# Nanobody substitutions against a halobacterial output domain

The target is a halobacterial output domain-containing protein from Halobacteria, possibly just one domain of it: MSQIQTVETESRSVSQAVIDAVAAVEGTPPTELTPPLYDVVDPEALENVFAGKASLGKVVFNYNSYEVSVEADGHVAVEDHAR

The starting nanobody (VHH) is: QVQLVESGGGLVQAGGSLRLSCAASGRLPSIPPMGWYRQAPGKQRELVAAITSNGIAAYGDFVKGRFTISRGNAKNTVYLQMNSLSVEDTAVYYCAAGARASGFVSALGEENMDYWGQGTQVTVSS

Backbone model:
């Protein structure tokens, strides 16, 4: 089991929560995270993936060596597979 | 011209596990959007898990971490690892695939899945 970081979206966008969670695992400032999130996944699609469809519970994708999961309840988890 | 063949269904005790497989053949993209839907008697068909051409996986809300979709080394093959099964998981499980490669989660929607398998029965006994 690699390192897992969990963040709630709360008042921030899903995209910002993903950036914050990955940056925390990486140990870098969020502004220095590369590649930028929009090169990995469409941020607007990610924001709206749960809208109007109550049946979808979770989306999982890779960001560099990390596995990122976004849950409909606002939890974002980042798992580092490099370790 | 396209065939989707499911395997791995059957009868299992509650709390048990099953692994479903689906292999697609025919005229499809090399990495098609693919996944699993299920339908219980008297209910509407619902998304279980599906994966885009670029590896974004989406799961139905009832899955709650119990199931995992993966794509095989042959990219026209997907697997569904189903753990912690309950009687409420009893259904026919259908493999589905899109005719065009896509990285958008919307391509995993039922209306965007162009090809469907015959289904495999999963029965969970208490």
């Amino acid at each position: 089991m690699s390192q897992i970081q969990t963040v709630e979206t709360e008042s921030r966008s899903v995209s910002q929560a993903v950036i914050d969670a990955v940056a925390a695992v990486e140990g870098t400032p969020p502004t220095e995270l590369t590649p930028p999130l929009y090169d990995v996944v469409d941020p607007e699609a990610l924001e709206n993936v749960f809208a109007g469809k109550a049946s979808l519970g979770k989306v999982v994708f890779n960001y560099n060596s990390y596995e990122v999961s976004v849950e409909a309840d606002g939890h974002v988890a980042v798992e580092d597979h490099a370790r | 011209q396209v065939q989707l063949v499911e395997s791995g269904g059957g009868l299992v005790q509650a709390g048990g596990s099953l692994r479903l497989s689906c292999a697609a053949s025919g005229r499809l993209p090399s990495i098609p959007p693919m996944g699993w839907y299920r339908q219980a008697p008297g209910k509407q068909r619902e998304l279980v898990a599906a994966i885009t051409s670029n590896g974004i996986a989406a799961y139905g809300d009832f899955v709650k971490g119990r199931f995992t979709i993966s794509r095989g080394n042959a990219k026209n093959t997907v697997y569904l690892q189903m753990n912690s099964l309950s009687v409420e998981d009893t259904a026919v499980y259908y493999c589905a695939a899109g005719a065009r490669a896509s990285g958008f989660v919307s391509a995993l929607g039922e209306e965007n899945m162009d090809y469907w398998g015959q289904g495999t029965q999963v029965t969970v006994s208490s």

The site spans target residues V40 to F61 and includes a strand, G57 to F61, and helical residues such as A45 and V49. The binder's CDR2 pairs with that strand through backbone hydrogen bonds, while V105 in CDR3 rests against target V49. Numbering is sequential along each chain.

All structures and binding outcomes here are computed rather than measured. Each step modifies the parent, the best design so far.

## Y59->K

Can lysine replace Y59, which lies against target K58 and V60 and forms backbone hydrogen bonds with target G57 and K58?

The variant is a far poorer predicted binder and cannot be reliably placed on the target. Losing the ring probably removes support for the strand pairing, and target K58 may repel the new charge.

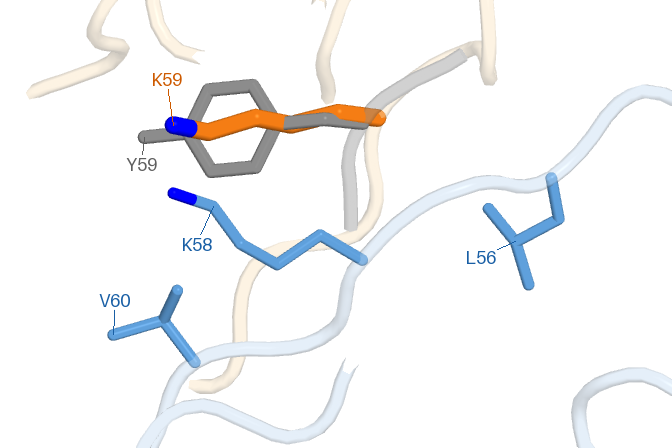
Y59->K overlaid on the parent's pose, with the old side chain gray, the new one orange and target L56, K58 and V60 blue. Throughout, dashed lines are the polar contacts of just the one model drawn; the text counts only contacts that most of the models share.

## A58->L

What does leucine do in place of A58, a CDR2 residue that grazes target L56, K58 and V59?

The predicted effect is negative, and the binding position becomes uncertain. There may be too little room for leucine beside the paired strands.

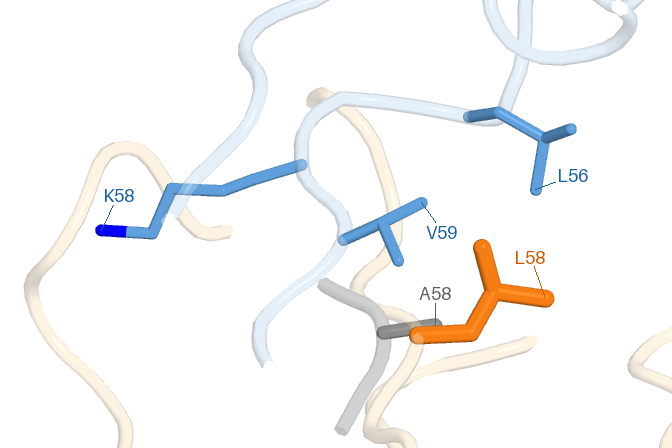
A58->L with target L56, K58 and V59.

## Y59->Q

How does uncharged glutamine fare where Y59 meets target K58 and V60?

It is predicted to be deleterious, and no dependable complex emerges. Since both flexible polar replacements lose ground, the aromatic ring itself seems to matter.

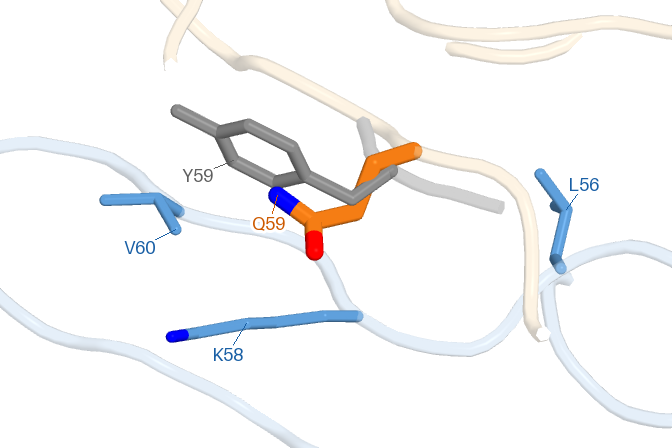
Y59->Q with target L56, K58 and V60.

## N54->I

What if N54 in CDR2, which brushes target V40, becomes isoleucine?

The predicted effect is strongly negative, leaving the binder's placement unresolved. Such a light contact does not explain this, though a branched side chain might distort the CDR2 turn.

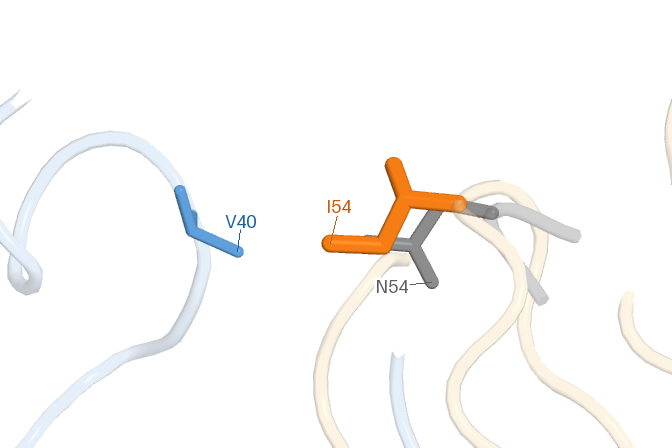
N54->I beside target V40.

## G55->W and I56->K

What happens when tryptophan replaces G55, which skims target V60 and F61, and lysine replaces I56, which leans on that F61?

The pair is predicted to be highly deleterious, with no reliable binding arrangement. Bulk in the turn or charge against a hydrophobic surface could be responsible.

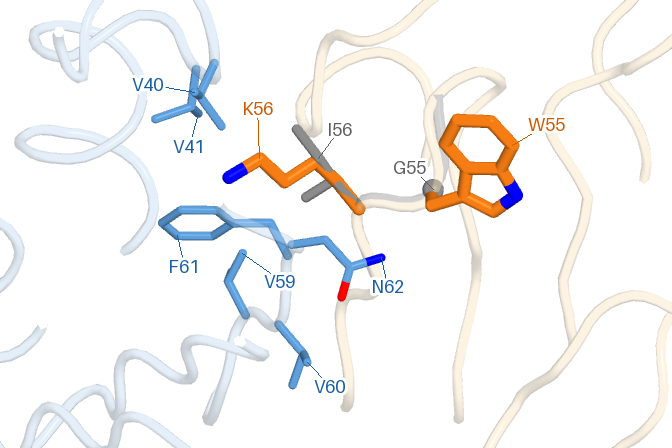
G55->W and I56->K overlaid on the parent's pose, near target V40, V41, V60 and F61.

## F104->S

How does serine compare with F104, a CDR3 residue in marginal contact with target D42?

It gives a far better predicted binder, which becomes the parent. S104 lightly meets target D42 and A45, and binder V105 now also sits against A45. A small polar residue probably suits the acidic neighbor and lets the loop settle closer.

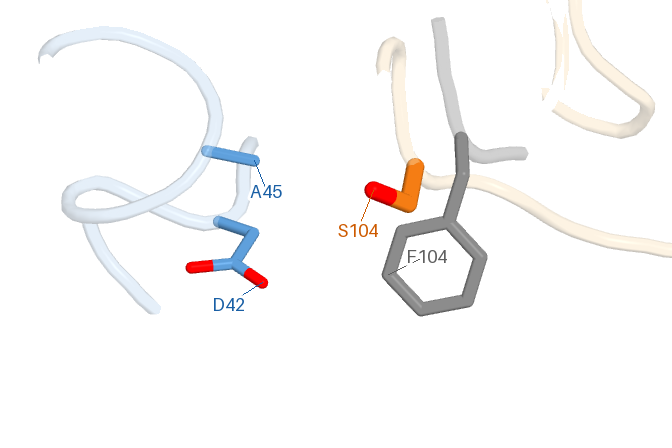
F104->S with target D42 and A45.

## I56->V and S104->G

What comes of shortening I56, now against target V41 and F61, to valine, and S104, near target D42 and A45, to glycine?

The predicted effect is negative. V56 keeps only target F61, G104 has no lasting contact, and V105 loses target A45. Glycine may loosen CDR3, but the two substitutions are not separated here.

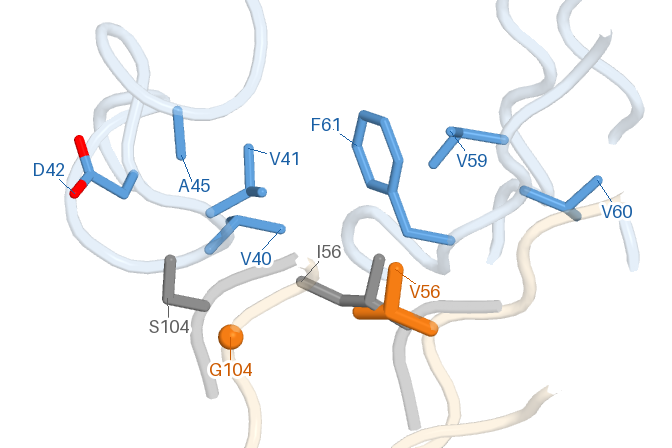
I56->V and S104->G with target V41, D42, A45 and F61.

## A57->M

What does methionine do at A57, whose backbone hydrogen-bonds to that of target V60?

It is predicted to be beneficial and is carried forward. M57 keeps the backbone bond and lays its side chain against V60, while binder V105 reaches target V59. The flexible nonpolar chain likely reinforces the strand pairing by covering it.

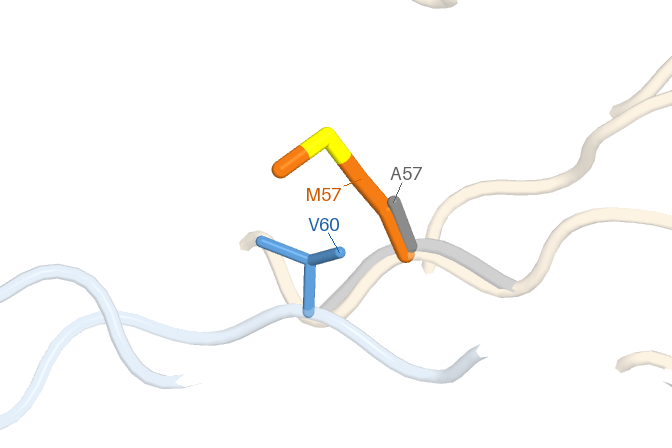
A57->M beside target V60.

## I56->V and G109->L

What if valine replaces I56, against target V41 and F61, while leucine replaces G109, a CDR3 residue with no persistent contact?

This is a better predicted binder, and both substitutions enter the parent. V56 retains target F61, and L109 grazes target V49, A54 and L56. Framework L47 now meets target L56, and S104 hydrogen-bonds to target D42. Leucine may help seat CDR3 along a hydrophobic edge, although neither substitution is tested alone.

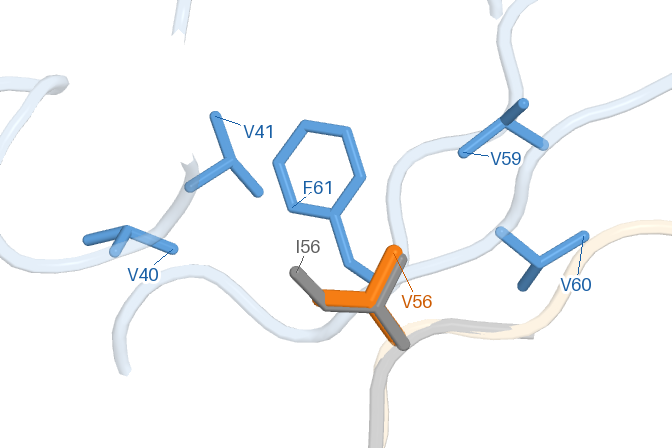
I56->V with target V40, V41, V59, V60 and F61.

## A101->R and V105->I

How does the design respond to arginine at A101, which has no stable target contact, and isoleucine at V105, nestled among target A45, V49 and V59?

It becomes a poorer predicted binder. R101 finds no partner, and I105 adds target L46, but S104 loses its hold on target D42. The larger residue at 105 may displace its neighbor.

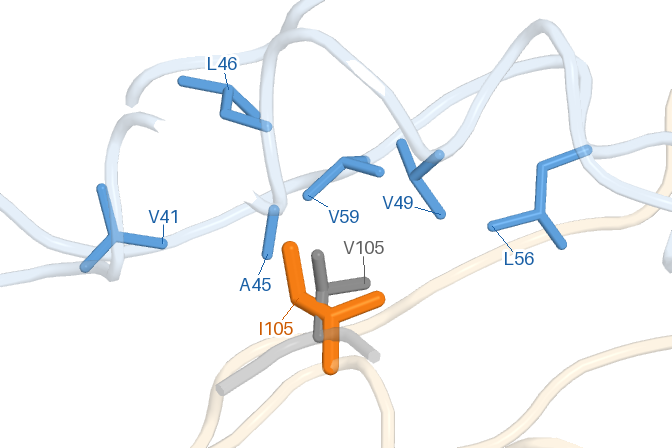
V105->I with target A45, L46, V49 and V59.

## S104->Y and V105->I

What about tyrosine for S104, hydrogen-bonded to target D42, together with isoleucine for V105, against target A45, V49 and V59?

The predicted effect is strongly negative. Y104 touches target D42 without the hydrogen bond, I105 trades target V49 for L46, and Y59 regains target K58. As with phenylalanine, a ring at 104 may be too bulky, though isoleucine could contribute.

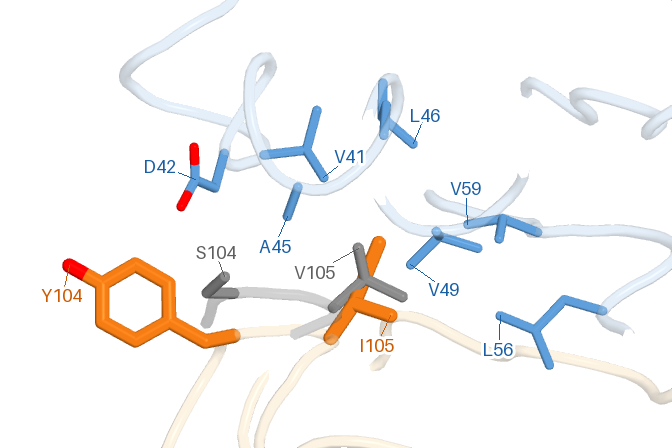
S104->Y and V105->I with target D42, A45, L46, V49 and V59.

## L109->W

Can tryptophan stand in for L109, which lightly meets target V49, A54 and L56?

It is predicted to be highly deleterious. W109 presses against target V49, K53 and L56, and binder E111 forms a salt bridge with K53. However, L47 parts from target L56 and S104 from target D42, suggesting that the large ring shifts the binder off more useful contacts.

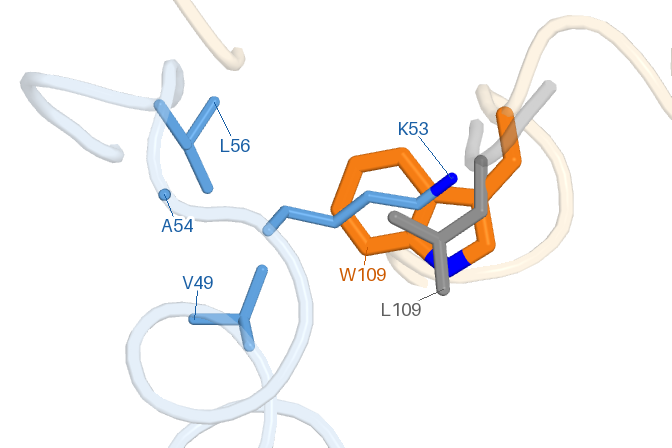
L109->W with target V49, K53, A54 and L56.

## Y59->P and S104->R

What follows when Y59, paired with the target strand, becomes proline and S104, bonded to target D42, becomes arginine?

The result is a far poorer predicted binder with no trustworthy placement. Proline lacks the backbone NH used in strand pairing, and arginine may be too large despite its complementary charge. Either could account for the loss.

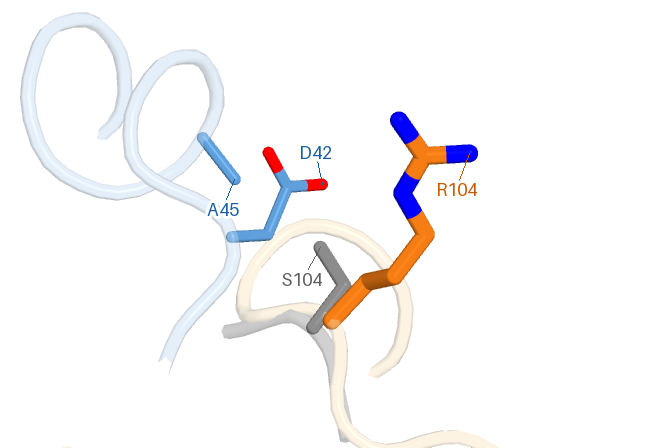
S104->R overlaid on the parent's pose, with target D42 and A45.

## V56->Y

How does tyrosine fare in place of V56, which rests on target F61?

Its predicted effect is negative. Y56 keeps that contact, adds target V40 and V41, and hydrogen-bonds to the V40 backbone, yet S104 disengages from target D42. Accommodating the ring may disturb the neighboring CDR3.

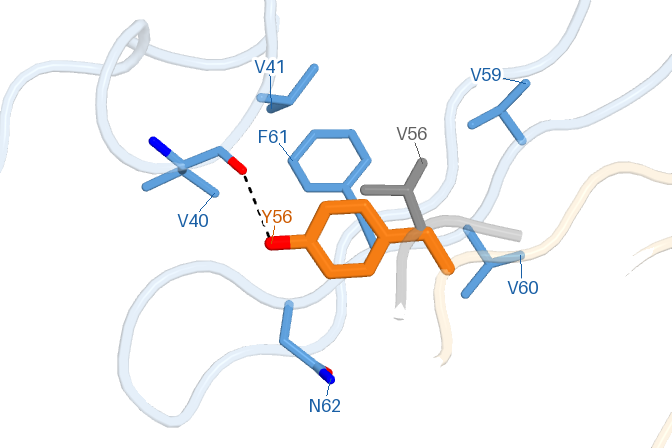
V56->Y with target V40, V41 and F61.

## V105->I

What does isoleucine alone do at V105, among target A45, V49 and V59?

It is predicted to be deleterious. I105 gains target L46 but loses V59, and S104 again lets go of target D42. Even one extra carbon appears to overfill this space.

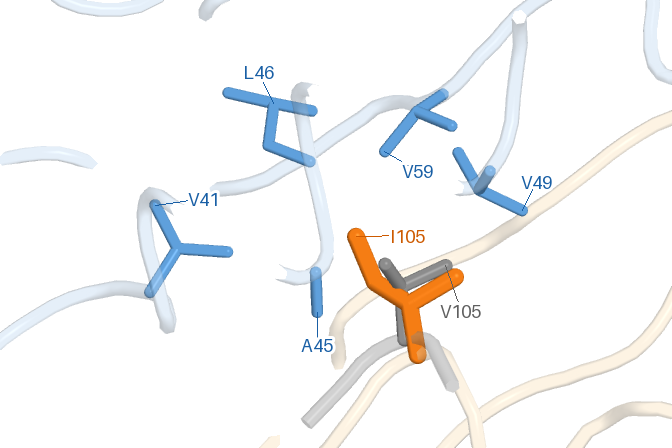
V105->I with target V41, A45, L46, V49 and V59.

## S106->L

What if S106, which skims target A45 and V49, becomes leucine?

The substitution is predicted to be roughly neutral, and the parent stays. L106 sits more firmly on both residues, but L47 loses target L56 and S104 loses target D42. The gains and losses may cancel.

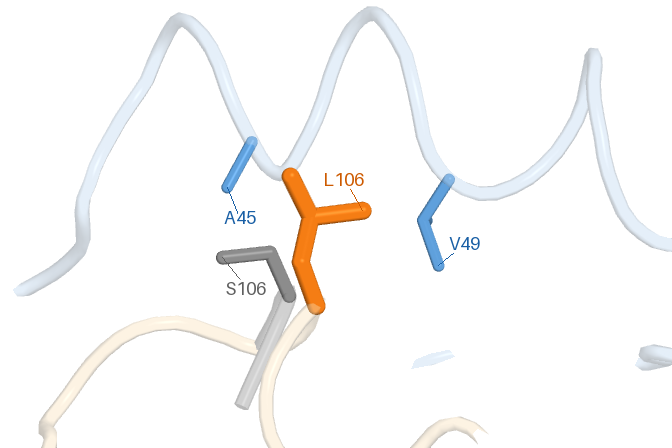
S106->L with target A45 and V49.

## M57->W and L109->V

What results from tryptophan at M57, against target V60, and valine at L109, near target V49, A54 and L56?

The variant is a poorer predicted binder. W57 keeps the V60 interactions and adds target F61, while V109 makes no sustained contact. Valine may be too short or tryptophan too bulky.

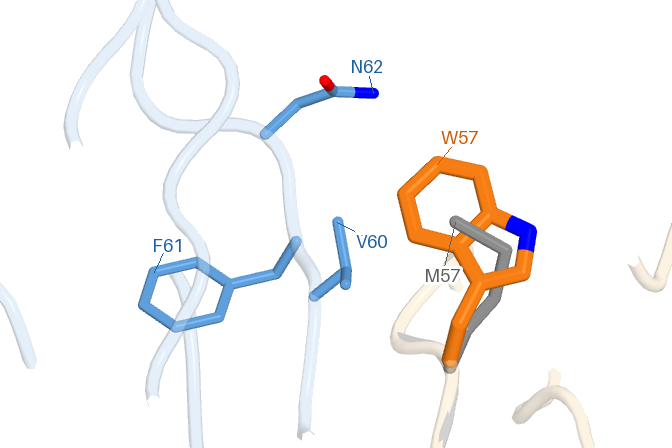
M57->W with target V60, F61 and N62.

## N54->Q

Does it matter if N54, at the edge of target V40, lengthens to glutamine?

The predicted effect is negligible, so the parent is kept. Q54 has no regular target contact. Given the isoleucine result, a polar residue that suits the turn seems more important than touching V40.

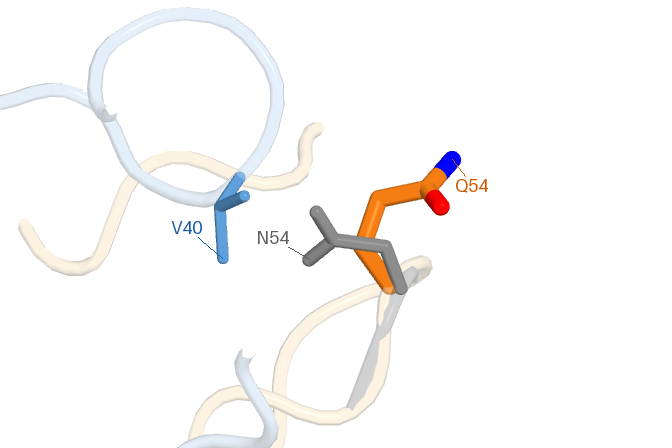
N54->Q beside target V40.

## What the predictions favor

The best design carries I56->V, A57->M, F104->S and G109->L and is a far better predicted binder than the start, with a confidently modelled interface: QVQLVESGGGLVQAGGSLRLSCAASGRLPSIPPMGWYRQAPGKQRELVAAITSNGVMAYGDFVKGRFTISRGNAKNTVYLQMNSLSVEDTAVYYCAAGARASGSVSALLEENMDYWGQGTQVTVSS

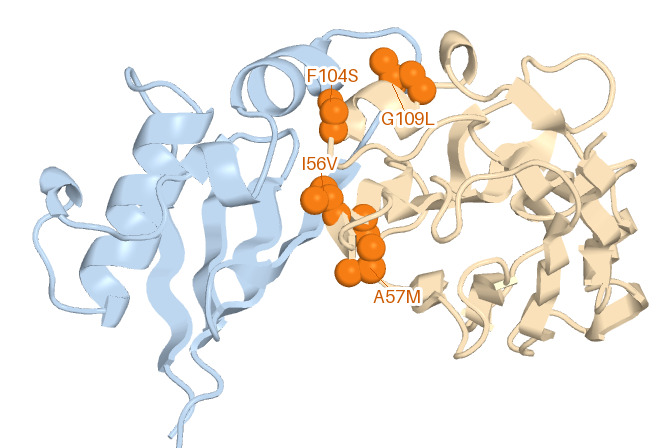
The final complex, with the target pale blue, the binder pale orange and side chains that differ from the start as orange spheres.

The predictions favor backbone pairing of binder residues 57, 59 and 61 with target V60, K58, G57 and S55. Around it, they prefer tyrosine at binder position 59, methionine at 57, small alanine at 58, a modest aliphatic residue at 56 and a polar amide at 54, with framework L47 against target L56.

In CDR3, they favor serine at 104 to hydrogen-bond with target D42, valine at 105 to fit among target A45, V49 and V59, and probably leucine at 109. They disfavor replacing Y59, enlarging A58 or V105, and placing aromatic rings at 56, 104 or 109. Larger side chains often add local contacts in these models while costing the bond to target D42.